# Substitutions at the interface of a minibinder and a bacterial response regulator

The starting design was a 76-residue minibinder that laid a beta sheet and a helix against its target, a putative two-component system response regulator from Eubacterium pyruvativorans. The structures and outcomes described here came from computation and have not been checked by experiment.

Target sequence: MEIAKRMDGSSRLAASEQEAFIQIISSCRRELYIDSLAQIHNRRYYDEIMSAEYVSAVAIIDIDGFKQINDEFGHLAGDEVLFRVGQAIDSCVRSEDEVRYGGDEFVVAFCEITRDCFEDKLKRILGEIGRIHLTRHPEIRLSVSIGGIHRRGFVRDLFNLADLALYRAKRQRGLYRIEE

Starting design: DEIESAAAERFELRGDRGTIVFFYRRDGRRYRATVRFRKRGRTLTILDASNRLVDPSEIPPDAGRSMADVVRELFR

The binder's sheet covered a hydrophobic stretch of target helix, with Ile20, Phe22, Val35 and Ile46 gathered around the target's Phe21. Binder Ile3, Ala6, Phe22, Tyr24 and Met67 surrounded the target's Ile24. From the binder's helix, Val71 rested on target Ile25, Cys28, Arg29 and Leu32. Salt bridges joined binder Arg42 to target Glu53, and binder Arg72 to target Glu48.

Each mutant was built from, and compared with, the best design up to that point, called the parent.

## Threonine 19 to valine, serine 50 to arginine and phenylalanine 75 to tyrosine

Taken together, these substitutions may well have made the binder grip more tightly than the starting design, according to the prediction. Strand position 19 had no lasting contact before or after, and strand position 50 only grazed target Glu17.

In the binder's helix, Phe75 had rested on target Met1 alone. Tyr75 also packed against Arg29, Tyr33, Tyr45 and Ile49, and hydrogen-bonded to Arg29 and the Met1 backbone. Binder Arg42 gained a hydrogen bond to target Tyr45. A ring with a hydroxyl suits such a mixed polar and hydrophobic site, making tyrosine the likeliest contributor, although it was not tested separately. All three substitutions were kept.

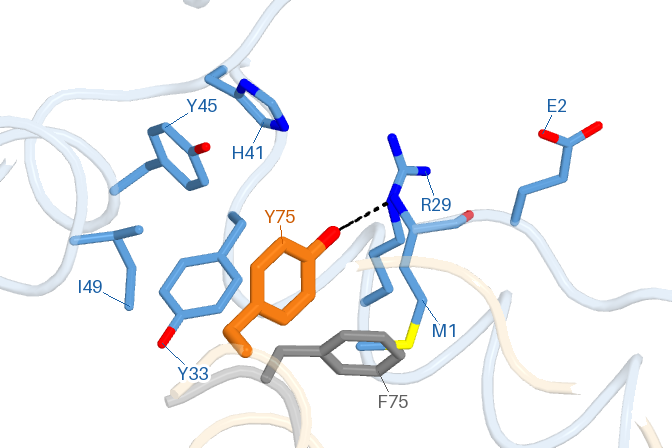
Phenylalanine 75 to tyrosine near target Met1, Arg29, Tyr33, Tyr45 and Ile49, with the old side chain gray, the new one orange and target residues blue. These views use one predicted model apiece and draw its polar contacts as dashes; the discussion ignores those that don't recur across predictions.

## Asparagine 51 to glutamine

This mutant's predicted binding outperformed the parent's. On the binder's fourth strand, Asn51 had packed against target Glu17 and made a backbone hydrogen bond with it. The longer Gln51 kept only the packing, so the contacts did not explain the gain. Glutamine was carried forward.

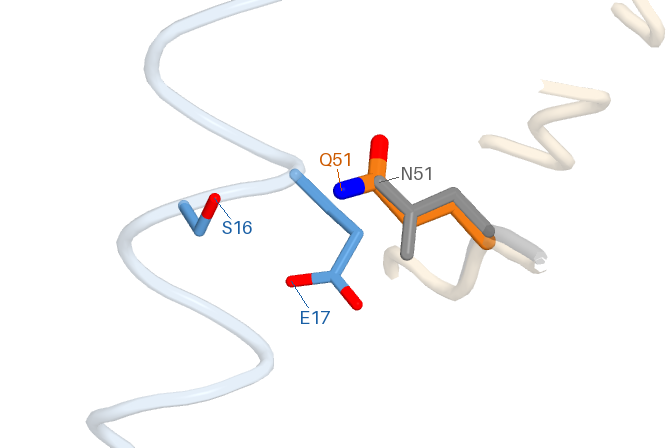
Asparagine 51 to glutamine beside target Ser16 and Glu17.

## Alanine 68 to tryptophan

The prediction marked this substitution as strongly affinity-reducing. Ala68, in the binder's helix, had lightly brushed target Cys28 and Leu32. With tryptophan, the model could not place the binder reliably, leaving no contacts to compare. The large indole may have been hard to accommodate in this parent, and alanine stayed.

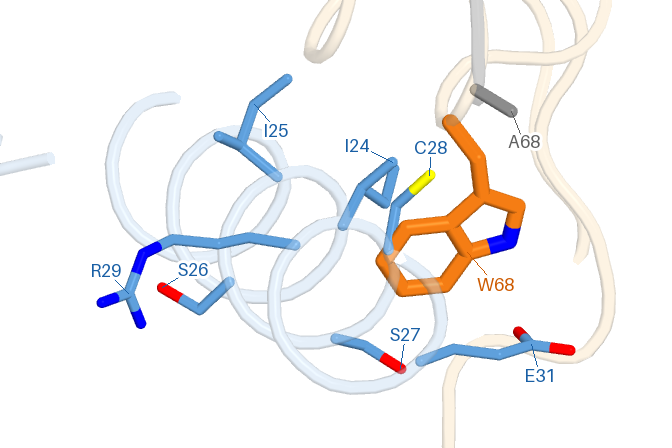
Alanine 68 to tryptophan, overlaid on the parent's pose, near target Cys28, Arg29 and Glu31.

## Tyrosine 75 to isoleucine

For this mutant, binding was expected to be weaker than the parent's. Ile75 still packed against target Tyr33, Tyr45 and Ile49, but lost tyrosine's contacts with Met1 and Arg29, including the hydrogen bond to Arg29. Binder Leu44 also lost touch with Met1. Hydrophobic character alone appeared insufficient here, since isoleucine has neither tyrosine's reach nor its hydroxyl. Tyrosine was retained.

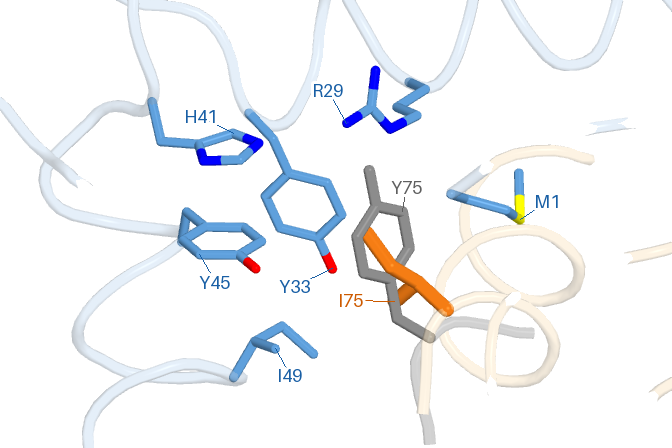
Tyrosine 75 to isoleucine among target Met1, Arg29, Tyr33, Tyr45 and Ile49.

## Alanine 68 to histidine

Histidine at position 68 helped predicted binding. Where alanine had hardly reached the target, His68 packed against Cys28, Glu31 and Leu32 and hydrogen-bonded to Glu31. Its compact ring probably filled spare room while offering a polar nitrogen to the acidic neighbor. This mutant became the parent.

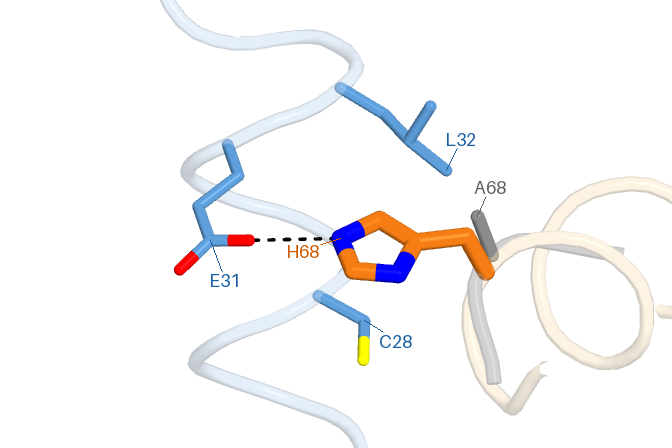
Alanine 68 to histidine beside target Cys28, Glu31 and Leu32.

## Aspartate 1 to serine, isoleucine 3 to valine and phenylalanine 22 to tyrosine

In the model, this combination appeared to bind more tightly than the parent. In the binder's N-terminal loop, Ser1 grazed target Gln23, whereas aspartate had made no lasting contact. Val3 preserved isoleucine's packing on target Ala20, Gln23 and Ile24 and added a backbone hydrogen bond with Gln23. On the second strand, Tyr22 covered target Phe21 and Ile24 as phenylalanine had.

Binder Arg26 also formed a salt bridge with target Glu19. A better-seated N-terminus was a plausible explanation, but no single substitution could be credited. All three were adopted.

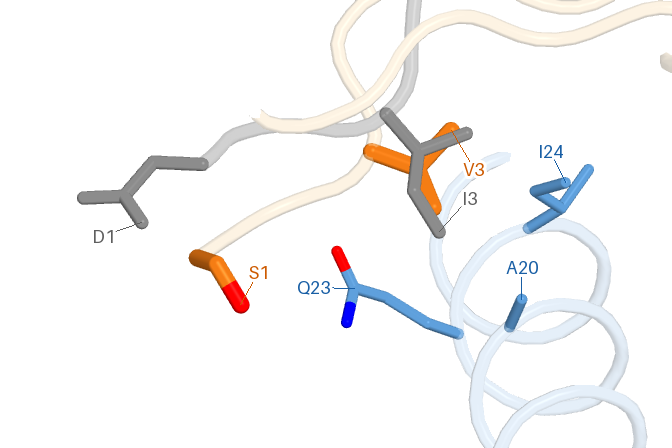
Isoleucine 3 to valine and aspartate 1 to serine near target Ala20, Gln23 and Ile24.

## Glutamate 2 to proline

This mutant's computed binding paralleled the parent's. Either residue at this loop position only skimmed target Gln23, and binder Leu44 lost its packing on target Phe21 without evident cost. Removing the charge and restricting the backbone seemed to matter little at the rim. Glutamate stayed.

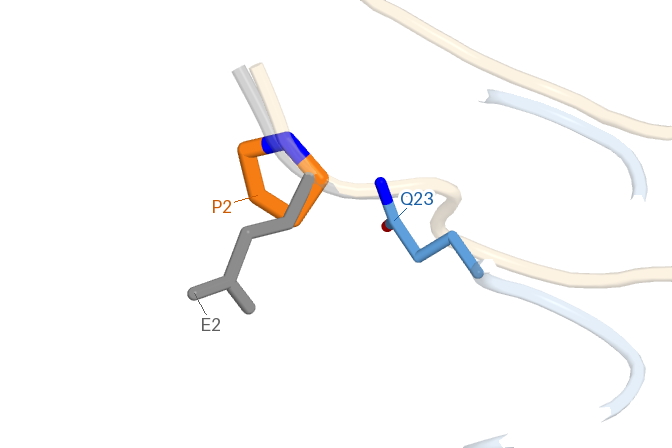
Glutamate 2 to proline beside target Gln23.

## Alanine 6 to serine

This substitution was predicted to be roughly affinity-neutral. Ala6, on the binder's first strand, had packed against target Ile24, while the more polar serine made no persistent contact. Binder Leu74 gained packing on target Met1, possibly offsetting the loss. The parent was unchanged.

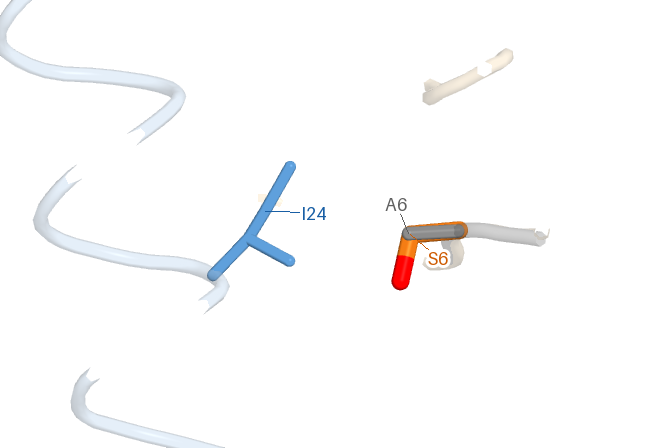
Alanine 6 to serine beside target Ile24.

## Valine 3 to isoleucine, methionine 67 to threonine and arginine 72 to lysine

Binding was expected to be far weaker than the parent's. Ile3 held only target Ile24, losing valine's contacts with Ala20 and Gln23. In the binder's helix, Thr67 packed on target Cys28 instead of Ile24. Lys72 lost arginine's packing on target Leu32 and its salt bridge with Glu48, yet remained near the like-charged Arg44.

The binder shifted: its Ala6 and Tyr22 left target Ile24, and its Tyr24 moved from target Ala20 toward Leu13 and Glu17. Isoleucine 3 had fitted earlier designs, which cast suspicion on the helix substitutions without proving their role. None was kept.

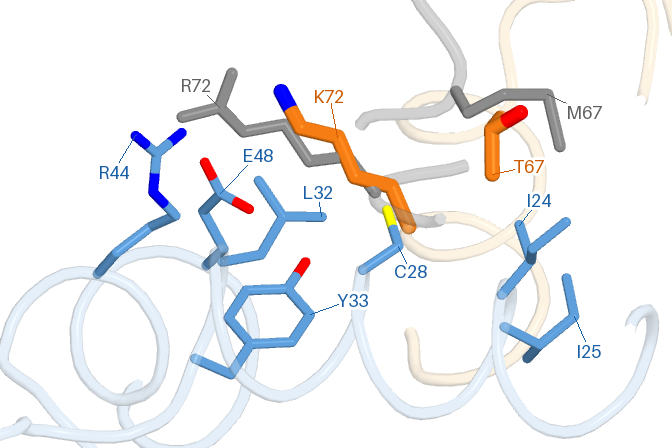
Arginine 72 to lysine and methionine 67 to threonine near target Ile24, Cys28, Leu32, Arg44 and Glu48.

## Valine 3 to asparagine, arginine 42 to histidine and tyrosine 75 to tryptophan

These substitutions together hurt predicted binding. The polar Asn3 lost valine's hold on the target. In a binder loop, Arg42 had formed salt bridges with target Glu53 and Asp97, a hydrogen bond with Tyr45 and a backbone pairing with Glu2. The shorter, largely uncharged histidine instead packed against and hydrogen-bonded to target Arg29. Trp75 gave up tyrosine's network and rested on target Ile25.

The pose shifted again, pulling binder Tyr22 and Tyr24 off target Ile24. With several anchors altered at once, the loss could not be assigned to one, and the parent stood.

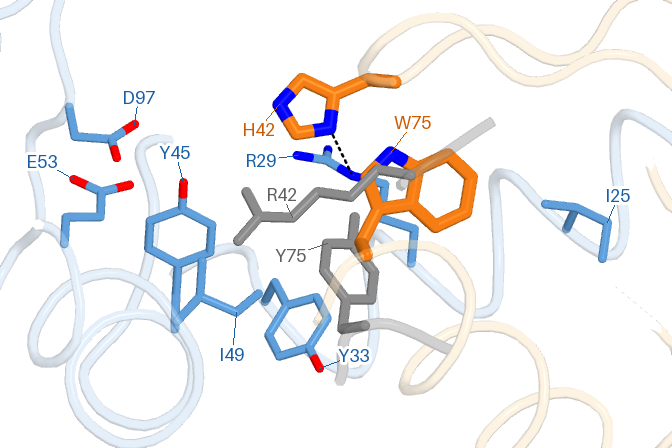
Tyrosine 75 to tryptophan and arginine 42 to histidine near target Ile25, Arg29, Tyr45, Glu53 and Asp97.

## Histidine 68 to tryptophan

On its own, this substitution was predicted to loosen binding relative to the parent. This time tryptophan found a pose, packing on target Cys28, Glu31 and Leu32 and hydrogen-bonding to Glu31 just as histidine had. The contacts therefore did not explain the decline. Both tryptophan mutants hinted that the site preferred a smaller ring, and histidine remained.

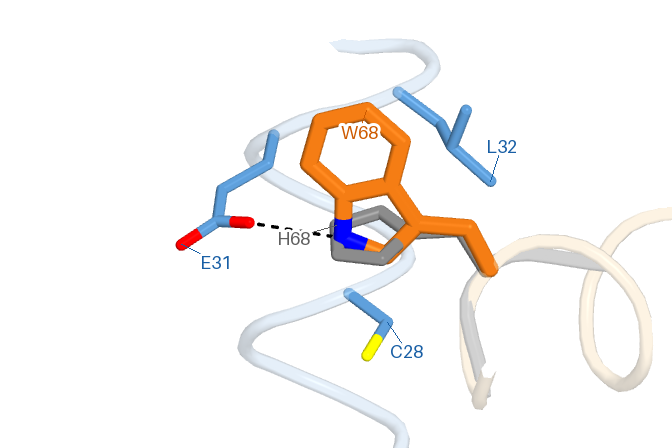
Histidine 68 to tryptophan beside target Cys28, Glu31 and Leu32.

## Arginine 42 to asparagine, leucine 47 to histidine, leucine 74 to tyrosine and tyrosine 75 to arginine

This mutant's modelled binding fell far short of the parent's, and no dependable pose emerged. In the parent, binder Leu47 had made a backbone hydrogen bond with target Arg6, and binder Leu74 had grazed target Met1. Asparagine at 42 could not supply arginine's salt bridges, while arginine at 75 put a positive charge where tyrosine had met target Arg29. Either might have contributed, but neither was isolated. The set was discarded.

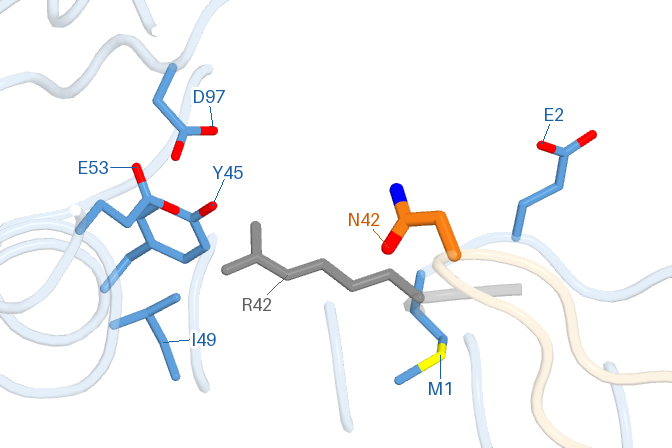
Arginine 42 to asparagine, overlaid on the parent's pose, near target Glu2, Tyr45, Glu53 and Asp97.

## Alanine 6 to serine, leucine 53 to glutamate, proline 61 to alanine and arginine 65 to methionine

The prediction classed this set as affinity-enhancing. Ser6 now preserved alanine's packing on target Ile24. Binder strand position 53 and loop positions 61 and 65 had no lasting target contact before or after, and binder Arg26 lost its salt bridge with target Glu19.

These contacts offered no explanation. Because serine alone had been neutral, the other substitutions or the combination may have acted through the binder's own fold. All four were carried forward.

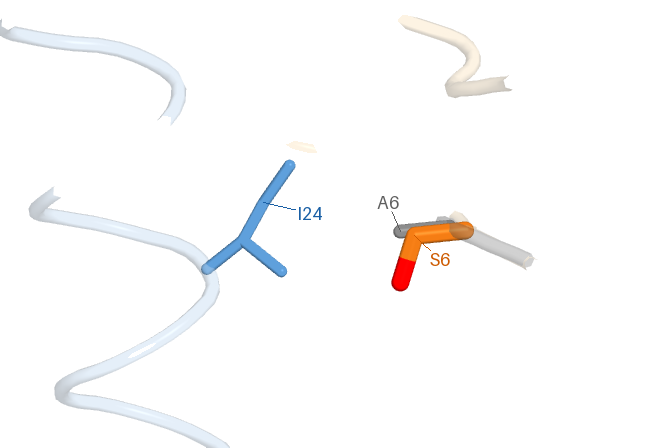
Alanine 6 to serine, from the combined mutant, beside target Ile24.

## Methionine 67 to leucine

Here the expected binding was weaker than the parent's. Met67 had packed against target Ile24, whereas Leu67 only brushed Ile24 and Cys28. Binder Ser5 gained contact with Ile24, but Ser6 lost it, Val71 left target Cys28, and Val3 lost its hydrogen bond with target Gln23. Methionine's long, flexible chain probably reached where the branched leucine and threonine could not. It was retained.

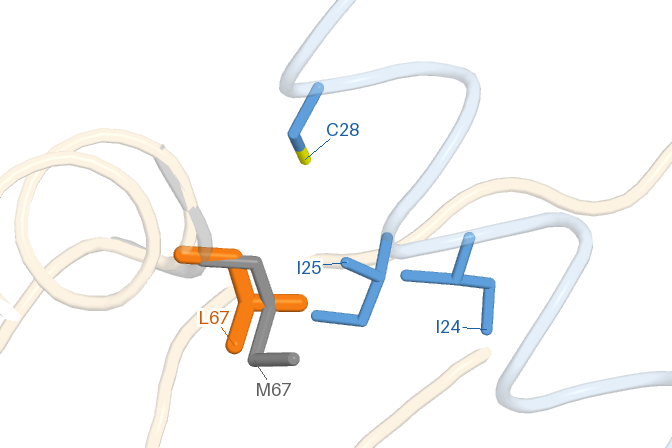
Methionine 67 to leucine near target Ile24, Ile25 and Cys28.

## Serine 1 to glycine

Removing this side chain made little difference to predicted binding. Serine and glycine both merely grazed target Gln23, suggesting that the binder's tip contributed little directly. Serine stayed.

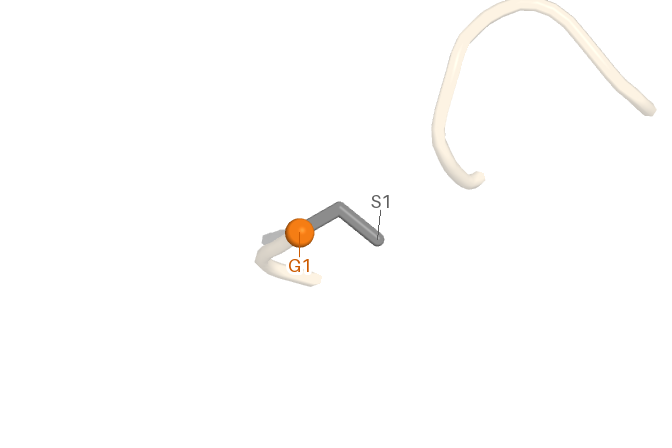
Serine 1 to glycine, with no target residue close enough to be drawn.

## The resulting design and what the target favored

The best design overall was the mutant that introduced Ser6, Glu53, Ala61 and Met65. It also inherited Ser1, Val3, Val19, Tyr22, Arg50, Gln51, His68 and Tyr75. Its interface was modelled with confidence, and its predicted binding was far better than the starting design's.

Final design: SEVESSAAERFELRGDRGVIVYFYRRDGRRYRATVRFRKRGRTLTILDARQREVDPSEIPADAGMSMHDVVRELYR

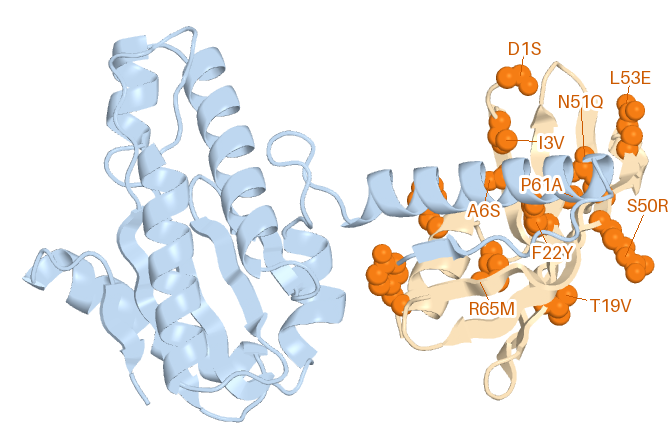
The final complex, with the target pale blue, the binder pale orange and side chains that differ from the start as orange spheres.

The predictions favored a largely hydrophobic cover over target Phe21 and Ile24, supplied by binder Val3, Ile20, Tyr22, Tyr24, Val35, Ile46 and the flexible Met67, with Val71 packed alongside. Binder Leu44 and Ile46 paired through their backbones with the target's N-terminal strand, though neither was varied.

Around this core, the model preferred side chains that combined packing with polar bonding: tyrosine at binder position 75, reaching target Met1 and its neighbors, and histidine at 68, facing target Glu31. It also preferred glutamine to asparagine at 51. Arginines at binder positions 42 and 72 met the target's acidic residues and looked worth preserving, although they were replaced only in combinations.

The predictions argued against tryptophan at 68, isoleucine at 75 and leucine at 67, and against combined substitutions that disturbed the arginine salt bridges and the cover over target Ile24.